Substitutions in a minibinder against an Elizabethkingia DUF6705 protein

The binder covers a stretch of β-strands and neighbouring loops on the DUF6705 domain-containing protein from Elizabethkingia. This surface mixes aromatic and aliphatic side chains with small polar and acidic ones. All structures and binding outcomes here are computed predictions, with no measured affinities behind them.

Target sequence: MKKLIFSIAIIFFGSYINAQTISLSQVPDQTPNGSYLKDIDNTLPLFTGTWTANFEGKQVTLNISDVIASHPRQILDTHYTSDVVFMRYSVKDANGNQLASTMNKTIANTNIISTFTSPDKNSVAFDYRGEECGIGEGFIILKKIDSNHIKWEYNSTGGLIDPTQCSDYSPNIKSYIPRTLDLTFTKQ

Starting binder, 64 residues: MKNLIYGMLVPGFWYKQPPKETAKQLIKIAKGDKEKLIKAVEEIKPLFDDEDQIIIEEILEEIK

This is the structural model for those sequences.
């Protein structure tokens, strides 16, 4: 009886030992509270820097930050830290007029921050929180092609935003980032 | 809710996670509201290619 109770307690304690350093490329919902998701495989640095592409007559520039270690993150009720990069962008029309820019943003106010890296160590996903009122909210996936080229994929998961739930809503709010599953950016 | 579901599906595909495990994660996101979850997943499914849509249908079967 007492040995069985002790064995059950050990099993329960083993089940609650979850705060640890784990790979940034692990399955997301297995992240215990207090864990640190570390870029052990050095996938994030592959994407750091400035990248350019043309899309539908527009000039698109991405700036992906250097790696920021141990950045606070939260998914639902789970709090953890993670290695991240954040993405800034500028979109200009064919004449060079700026249509949109987040180039003045920092990690504290960016709307595009990385989430996880892939098991093949060659891709990174970003959470795009959209523009005002969440317009364009979705996910961006970057895949490394070679030292000077990355593939861009972006899908919007945002439906219509209820305007009564966003006081800043305007019909002029739009997302200018490339909505496509296949665009190559070139490193500057 | 839809963005969280999408964000869970992508790494699940990368890791070849069994549909049953993905379904458990999605039910947790939806706080057990399977009806809302199924609607949201069906709205998101067309955003994926044909191969991933087959996996999403397997996930839907595990939710039901």
């Amino acid at each position: 009886m007492k040995k069985l109770i002790f064995s059950i307690a050990i099993i329960f304690f083993g089940s609650y030992i979850n705060a640890q350093t784990i790979s940034l490329s692990q399955v997301p919902d297995q992240t215990p509270n207090g864990s640190y998701l570390k870029d052990i495989d050095n996938t994030l640095p592959l994407f750091t820097g400035t990248w350019t592409a043309n899309f539908e007559g527009k000039q698109v520039t991405l700036n992906i930050s250097d790696v920021i270690a141990s950045h606070p993150r939260q998914i639902l009720d789970t709090h953890y830290t993670s290695d991240v990069v954040f993405m800034r962008y500028s979109v200009k029309d064919a004449n060079g007029n700026q249509l949109a820019s987040t180039m003045n943003k920092t990690i504290a106010n960016t709307n595009i921050i990385s989430t996880f890296t892939s098991p093949d160590k060659n891709s990174v996903a970003f959470d795009y929180r959209g523009e005002e009122c969440g317009i364009g909210e979705g996910f961006i996936i970057l895949k490394k092609i070679d030292s000077n080229h990355i593939k861009w994929e972006y899908n919007s998961t945002g439906g219509l935003i209820d305007p009564t739930q966003c006081s800043d809503y305007s019909p002029n709010i739009k997302s200018y980032i490339p909505r496509t599953l296949d665009l190559t950016f070139t490193k500057q | 809710m839809k963005n969280l579901i999408y964000g869970m599906l992508v790494p699940g595909f990368w890791y070849k996670q069994p549909p049953k495990e993905t379904a458990k994660q999605l039910i947790k996101i939806a706080k057990g509201d399977k009806e809302k979850l199924i609607k949201a997943v069906e709205e998101i499914k067309p955003l994926f290619d044909d191969e991933d849509q087959i996996i999403i249908e397997e996930i839907l079967e595990e939710i039901k």

Helix 1 of the binder supplies most of the starting interface through Asn3, Tyr6, Val10, Trp14 and Tyr15. Gln25 and Ile29 in helix 2 and Leu47 in helix 3 also reach the target. Each candidate is made from, and compared with, the best design so far, called the parent. Substitutions always refer to the binder.

The first candidate carries Tyr6Phe. The parent's tyrosine lies against target Phe139, Asn155 and Thr157 and hydrogen-bonds to Asn155. Computed binding goes down sharply, and the binder can no longer be placed reliably. Phenylalanine lacks only the hydroxyl, which suggests that the hydrogen bond matters and a ring alone is not enough.

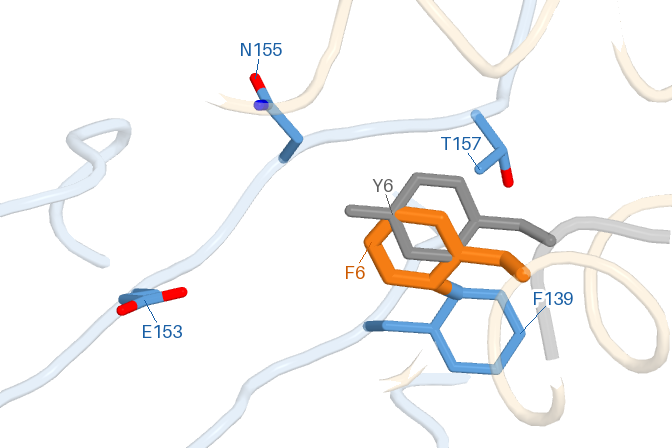
Tyr6Phe, with the old side chain in gray, the new one in orange, and target Phe139, Glu153, Asn155 and Thr157 in blue. Throughout, dashed lines are the polar contacts of just the one model drawn; the text goes by what most predictions agree on, which may be fewer bonds.

Leu47His changes the helix 3 residue that rests on target Thr157. The result is a large predicted loss, with no dependable model of the complex. A flat, polar imidazole is probably a poor replacement for leucine's nonpolar contact.

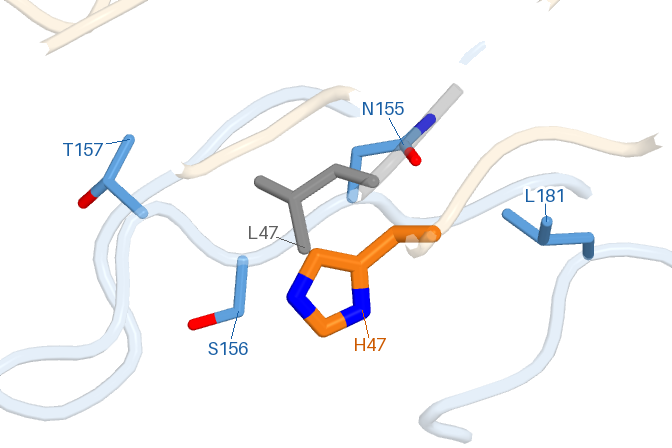
Leu47His beside target Asn155, Ser156, Thr157 and Leu181.

Trp14Gln and Leu47Tyr come together. The tryptophan covers target Thr117, Ser118, Pro119 and Ser123, while the leucine meets target Thr157. The pair is predicted to destabilize the complex severely, leaving its geometry uncertain. Loss of the broad indole surface, extra bulk at position 47, or both could be responsible.

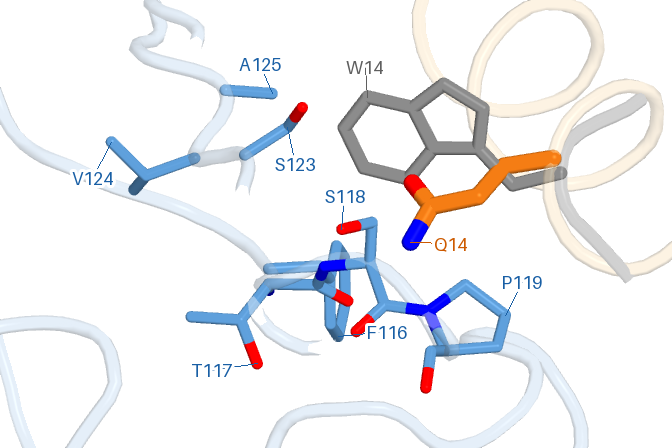
Trp14Gln laid onto the parent's pose, near target Thr117, Ser118, Pro119 and Ser123.

Tyr6His puts a smaller ring in place of the tyrosine that contacts target Phe139, Asn155 and Thr157. It is predicted to weaken binding greatly, and no clear docking emerges. Histidine can form hydrogen bonds but has a shorter reach, so the site seems to need both tyrosine's length and its polar tip.

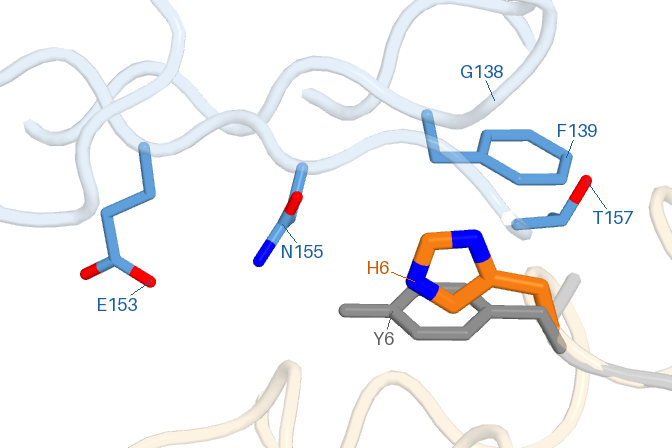
Tyr6His among target Gly138, Phe139, Glu153, Asn155 and Thr157.

The next candidate combines Pro11Gly and Tyr15Asp in helix 1. The proline has no consistent target contact. The tyrosine lies along target Ser25, Gln26, Val27 and Pro119, hydrogen-bonding to the backbone of the first two. Computed binding falls steeply, and the new contacts cannot be assigned. Aspartate is probably too short to fill the tyrosine's place, and glycine may loosen the helix, but their effects are not separated.

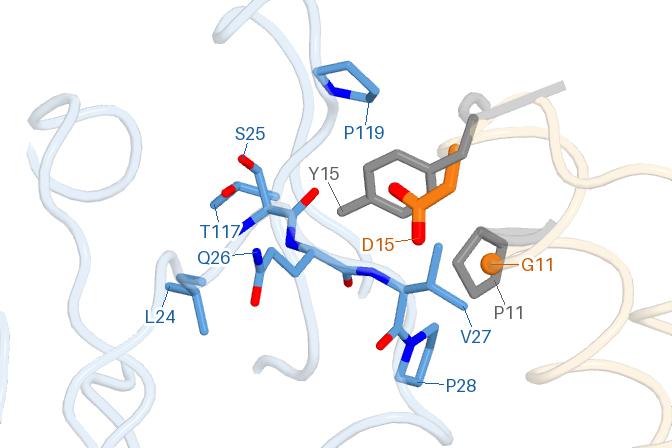
Tyr15Asp and Pro11Gly overlaid on the parent's pose, with target Leu24 through Pro28, Thr117 and Pro119.

Trp14Gly with Tyr15Phe alters the neighbouring aromatics that both touch target Pro119. A large predicted loss follows, without a trustworthy bound arrangement. One substitution removes the indole and the other removes the hydroxyl that likely bonds to the target backbone, so either might be costly. The starting design is still the parent.

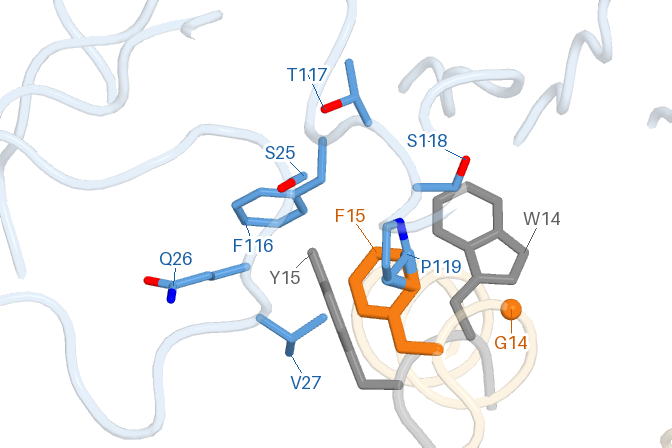
Tyr15Phe and Trp14Gly near target Ser25 through Val27 and Phe116 through Pro119.

Glu21Asn in helix 2 is paired with Ile44Leu in helix 3. Neither original residue keeps a contact with the target. Computed binding goes up, and this candidate becomes the parent. Leu44 now reaches target Thr157, while Asn21 still has no regular partner. Elsewhere, binder Met1, Leu4 and Phe13 gain contacts with target Leu76, Phe116 and Thr117, respectively. Leucine's different branching may seat the helices better, and dropping a negative charge may suit a site with acidic residues. The gain cannot be assigned to either substitution alone.

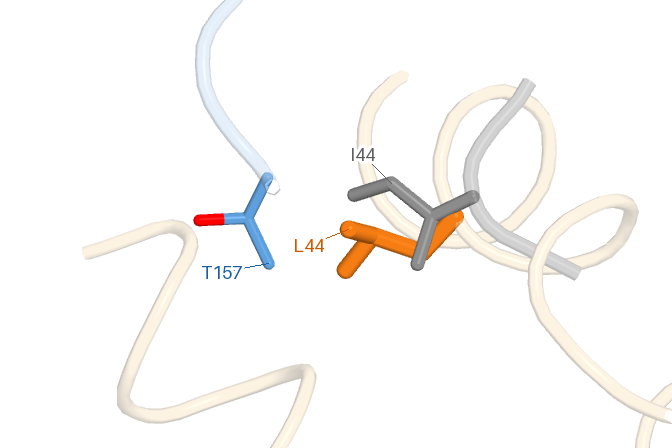
Ile44Leu next to target Thr157.

On the new parent, Ile29Tyr replaces a helix 2 residue that now touches target Asp29. The substitution is predicted to destabilize the complex strongly, and the binder's position is unresolved. The larger ring may crowd the target loop or disturb packing between the binder's own helices.

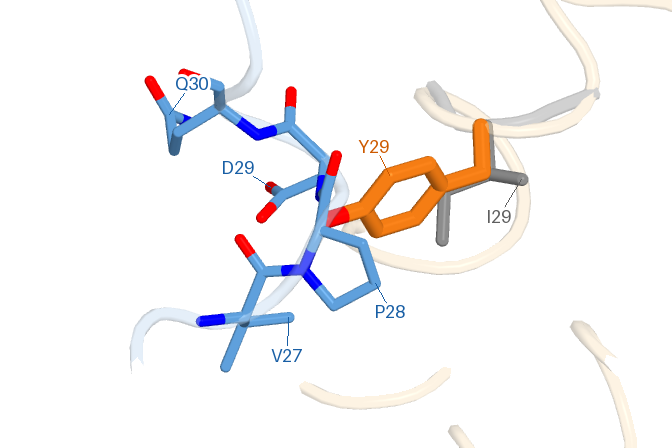
Ile29Tyr placed on the parent's pose, beside target Val27, Pro28, Asp29 and Gln30.

Lys2Leu sits at the start of helix 1, where the lysine only grazes target Thr157 and Gly159. The predicted loss is large, and no convincing complex forms in the model. Such light contacts do not explain a change of this size.

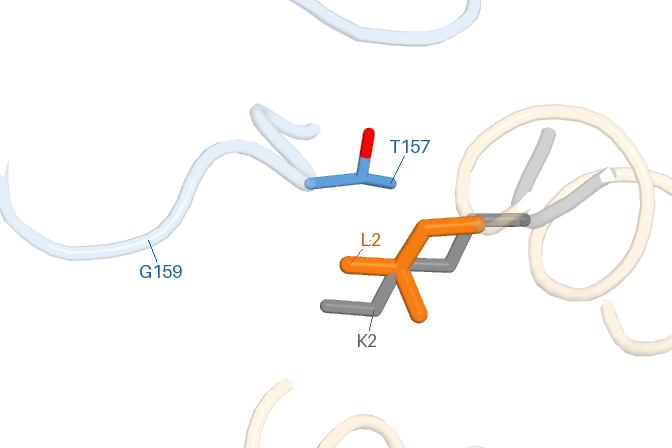
Lys2Leu with target Thr157 and Gly159.

Leu47Val shortens the helix 3 side chain lying against target Thr157 while keeping it nonpolar. Computed binding drops far below the parent's, with no settled placement. Taken with the histidine result, this suggests that the position depends on leucine's reach and shape as well as its hydrophobicity. Valine is also less suited to a helix.

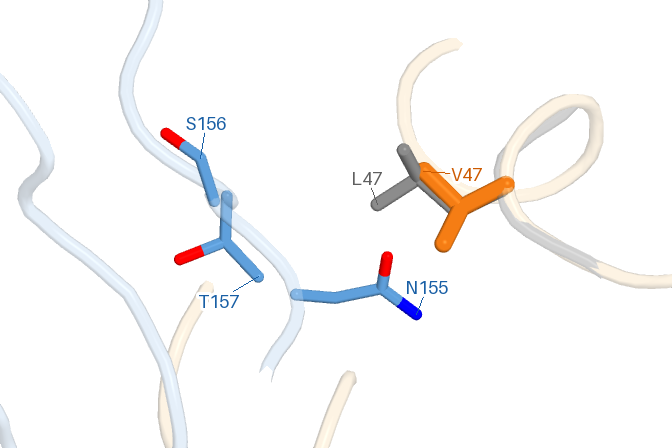
Leu47Val superimposed on the parent's pose, near target Asn155, Ser156 and Thr157.

Tyr6Arg and Phe13Trp both fall in helix 1. The tyrosine still bonds to target Asn155 and touches Phe139 and Thr157, and the phenylalanine contacts a target patch that includes Thr117, Ser123, Ala125 and Ile141. Together the substitutions are predicted to weaken binding substantially, leaving no reliable contacts to inspect. Losing tyrosine may be sufficient, given the earlier results at position 6, so the effect of the larger ring at position 13 is unknown.

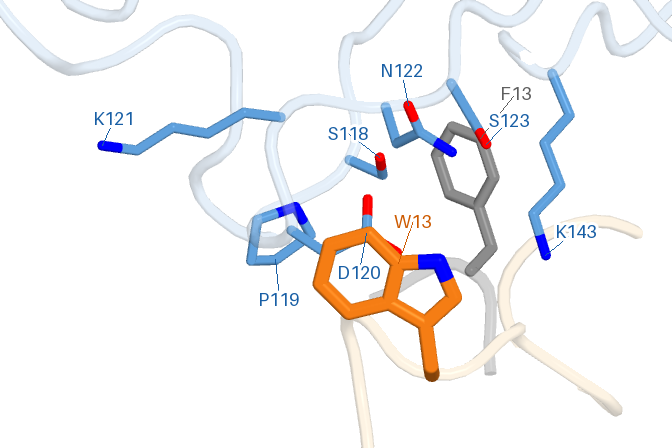
Phe13Trp laid onto the parent's pose, with target Ser118 through Ser123 and Lys143.

Met8Tyr in helix 1 comes with Ile29Pro in helix 2. Both original residues meet the same target loop, methionine at Val27 and Pro28 and isoleucine at Asp29. Computed binding goes down heavily, and the docking becomes uncertain. Proline is likely to disrupt helix 2, though a rigid tyrosine may also fit poorly in place of flexible methionine.

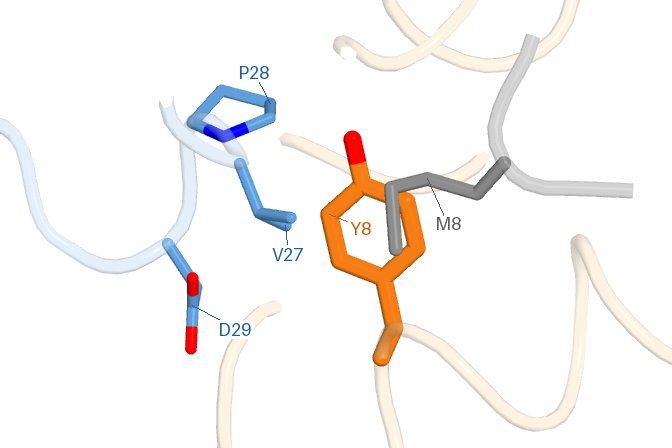
Met8Tyr overlaid on the parent's pose, beside target Val27, Pro28 and Asp29.

Pro11Lys puts a long, positively charged side chain at a helix 1 position with no lasting target contact. This is predicted to stabilize the complex greatly, and the candidate becomes the parent. Lys11 lies against target Val27 and Phe116 and hydrogen-bonds to the backbone of target Pro28 and Asp29. The binder also shifts. Its Val10 gains target Phe116 and Phe139, its Asn3 trades target Phe139 for Glu137, and its Met1 and Leu4 leave target Leu76 and Pro28, respectively. Lysine plausibly suits the site because its hydrocarbon stem covers nonpolar side chains while its amine reaches backbone carbonyls. Removing proline may also make the helix more regular. The earlier glycine removed it too, but offered no side chain and came with Tyr15Asp.

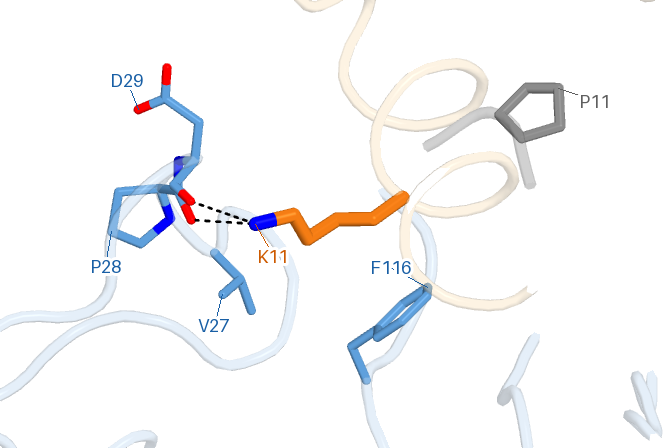
Pro11Lys, with the old binder laid onto the new pose, among target Val27, Pro28, Asp29 and Phe116.

Trp14Val replaces an indole that now spans target Phe116 through Pro119, Ser123, Ala125 and Ile141. There is a large predicted loss, although the complex can still be modelled. Val14 reaches only target Phe116 and Ser118. Binder Tyr6 loses its hydrogen bond to target Asn155, and binder Asn3 loses its hold on target Gly138. New bonds from binder Lys11 and Tyr15 to the target Val27 backbone, and a contact between binder Val10 and target Ile141, do not compensate. The indole appears both to cover this patch and to keep the rest of helix 1 in position.

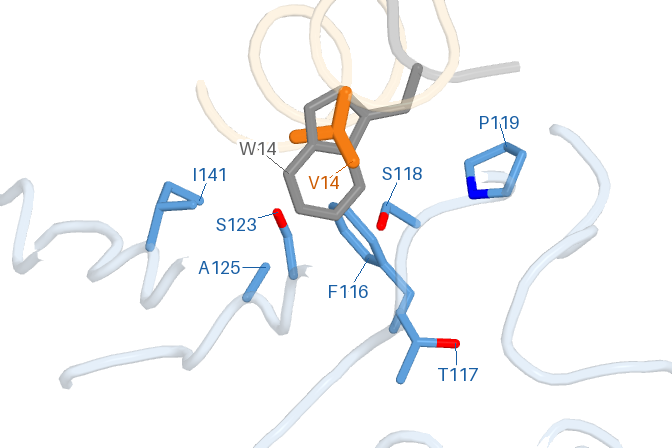
Trp14Val against target Phe116 through Pro119, Ser123, Ala125 and Ile141.

Tyr15Pro is combined with Leu44Ala. In this parent the tyrosine bonds to the backbone of target Leu24 and Thr117 and touches target Ser25, Gln26, Val27 and Pro119, while the leucine rests on target Thr157. The pair is predicted to weaken binding severely, with no well-defined bound position. Proline cannot bridge those target segments and may distort the helix, and alanine probably falls short of the threonine. Either could account for the loss.

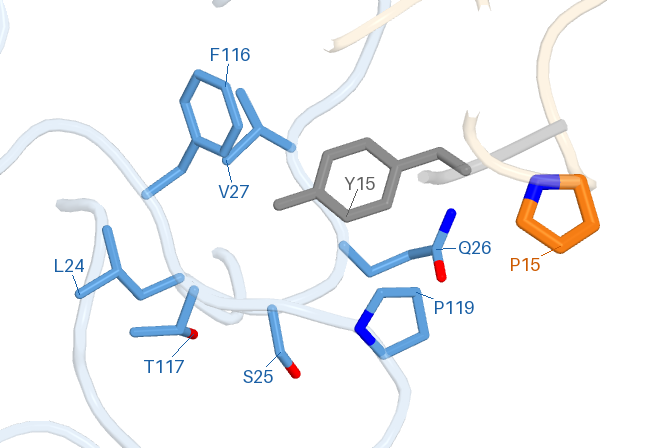
Tyr15Pro placed on the parent's pose, near target Leu24 through Val27, Thr117 and Pro119.

The best design overall carries Pro11Lys, Glu21Asn and Ile44Leu. It shows a large predicted gain over the start, and its interface is modelled with confidence.

Final binder: MKNLIYGMLVKGFWYKQPPKNTAKQLIKIAKGDKEKLIKAVEELKPLFDDEDQIIIEEILEEIK

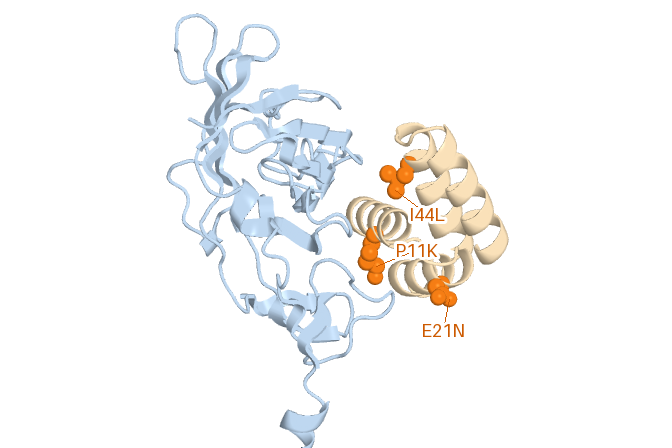
The whole final complex, with the target in pale blue, the binder in pale orange, and binder Lys11, Asn21 and Leu44 as orange spheres.

Against this target, the predictions favor an interface carried by helix 1, with side chains that combine packing and hydrogen bonding. The clearest preferences are tyrosine at binder position 6, reaching target Phe139 and Asn155; lysine at 11, linking target Phe116 to the loop from Val27 to Asp29; and a broad tryptophan at 14, over the patch around target Pro119. Binder Tyr15 bonds to the target backbone and seems worth keeping, though it was only changed alongside other residues. Binder Asn3, which bonds to target Asp127 and Thr157, and binder Val10, which meets target Phe116 and Phe139, were never varied.

The other helices support the edges. In the final model, polar binder residues Asn21, Gln25 and Lys28 face target Asp29 and Gln30, while binder Leu44 and Leu47 rest on target Thr157 and Asn155, respectively. The predictions favor keeping leucine at 47, lysine at 2 and isoleucine at 29, and they support Asn21 and Leu44 as a pair. They argue against trimming the aromatic anchors, removing the Tyr6 hydroxyl and, on the evidence of paired substitutions only, putting glycine or proline into the contacting helices.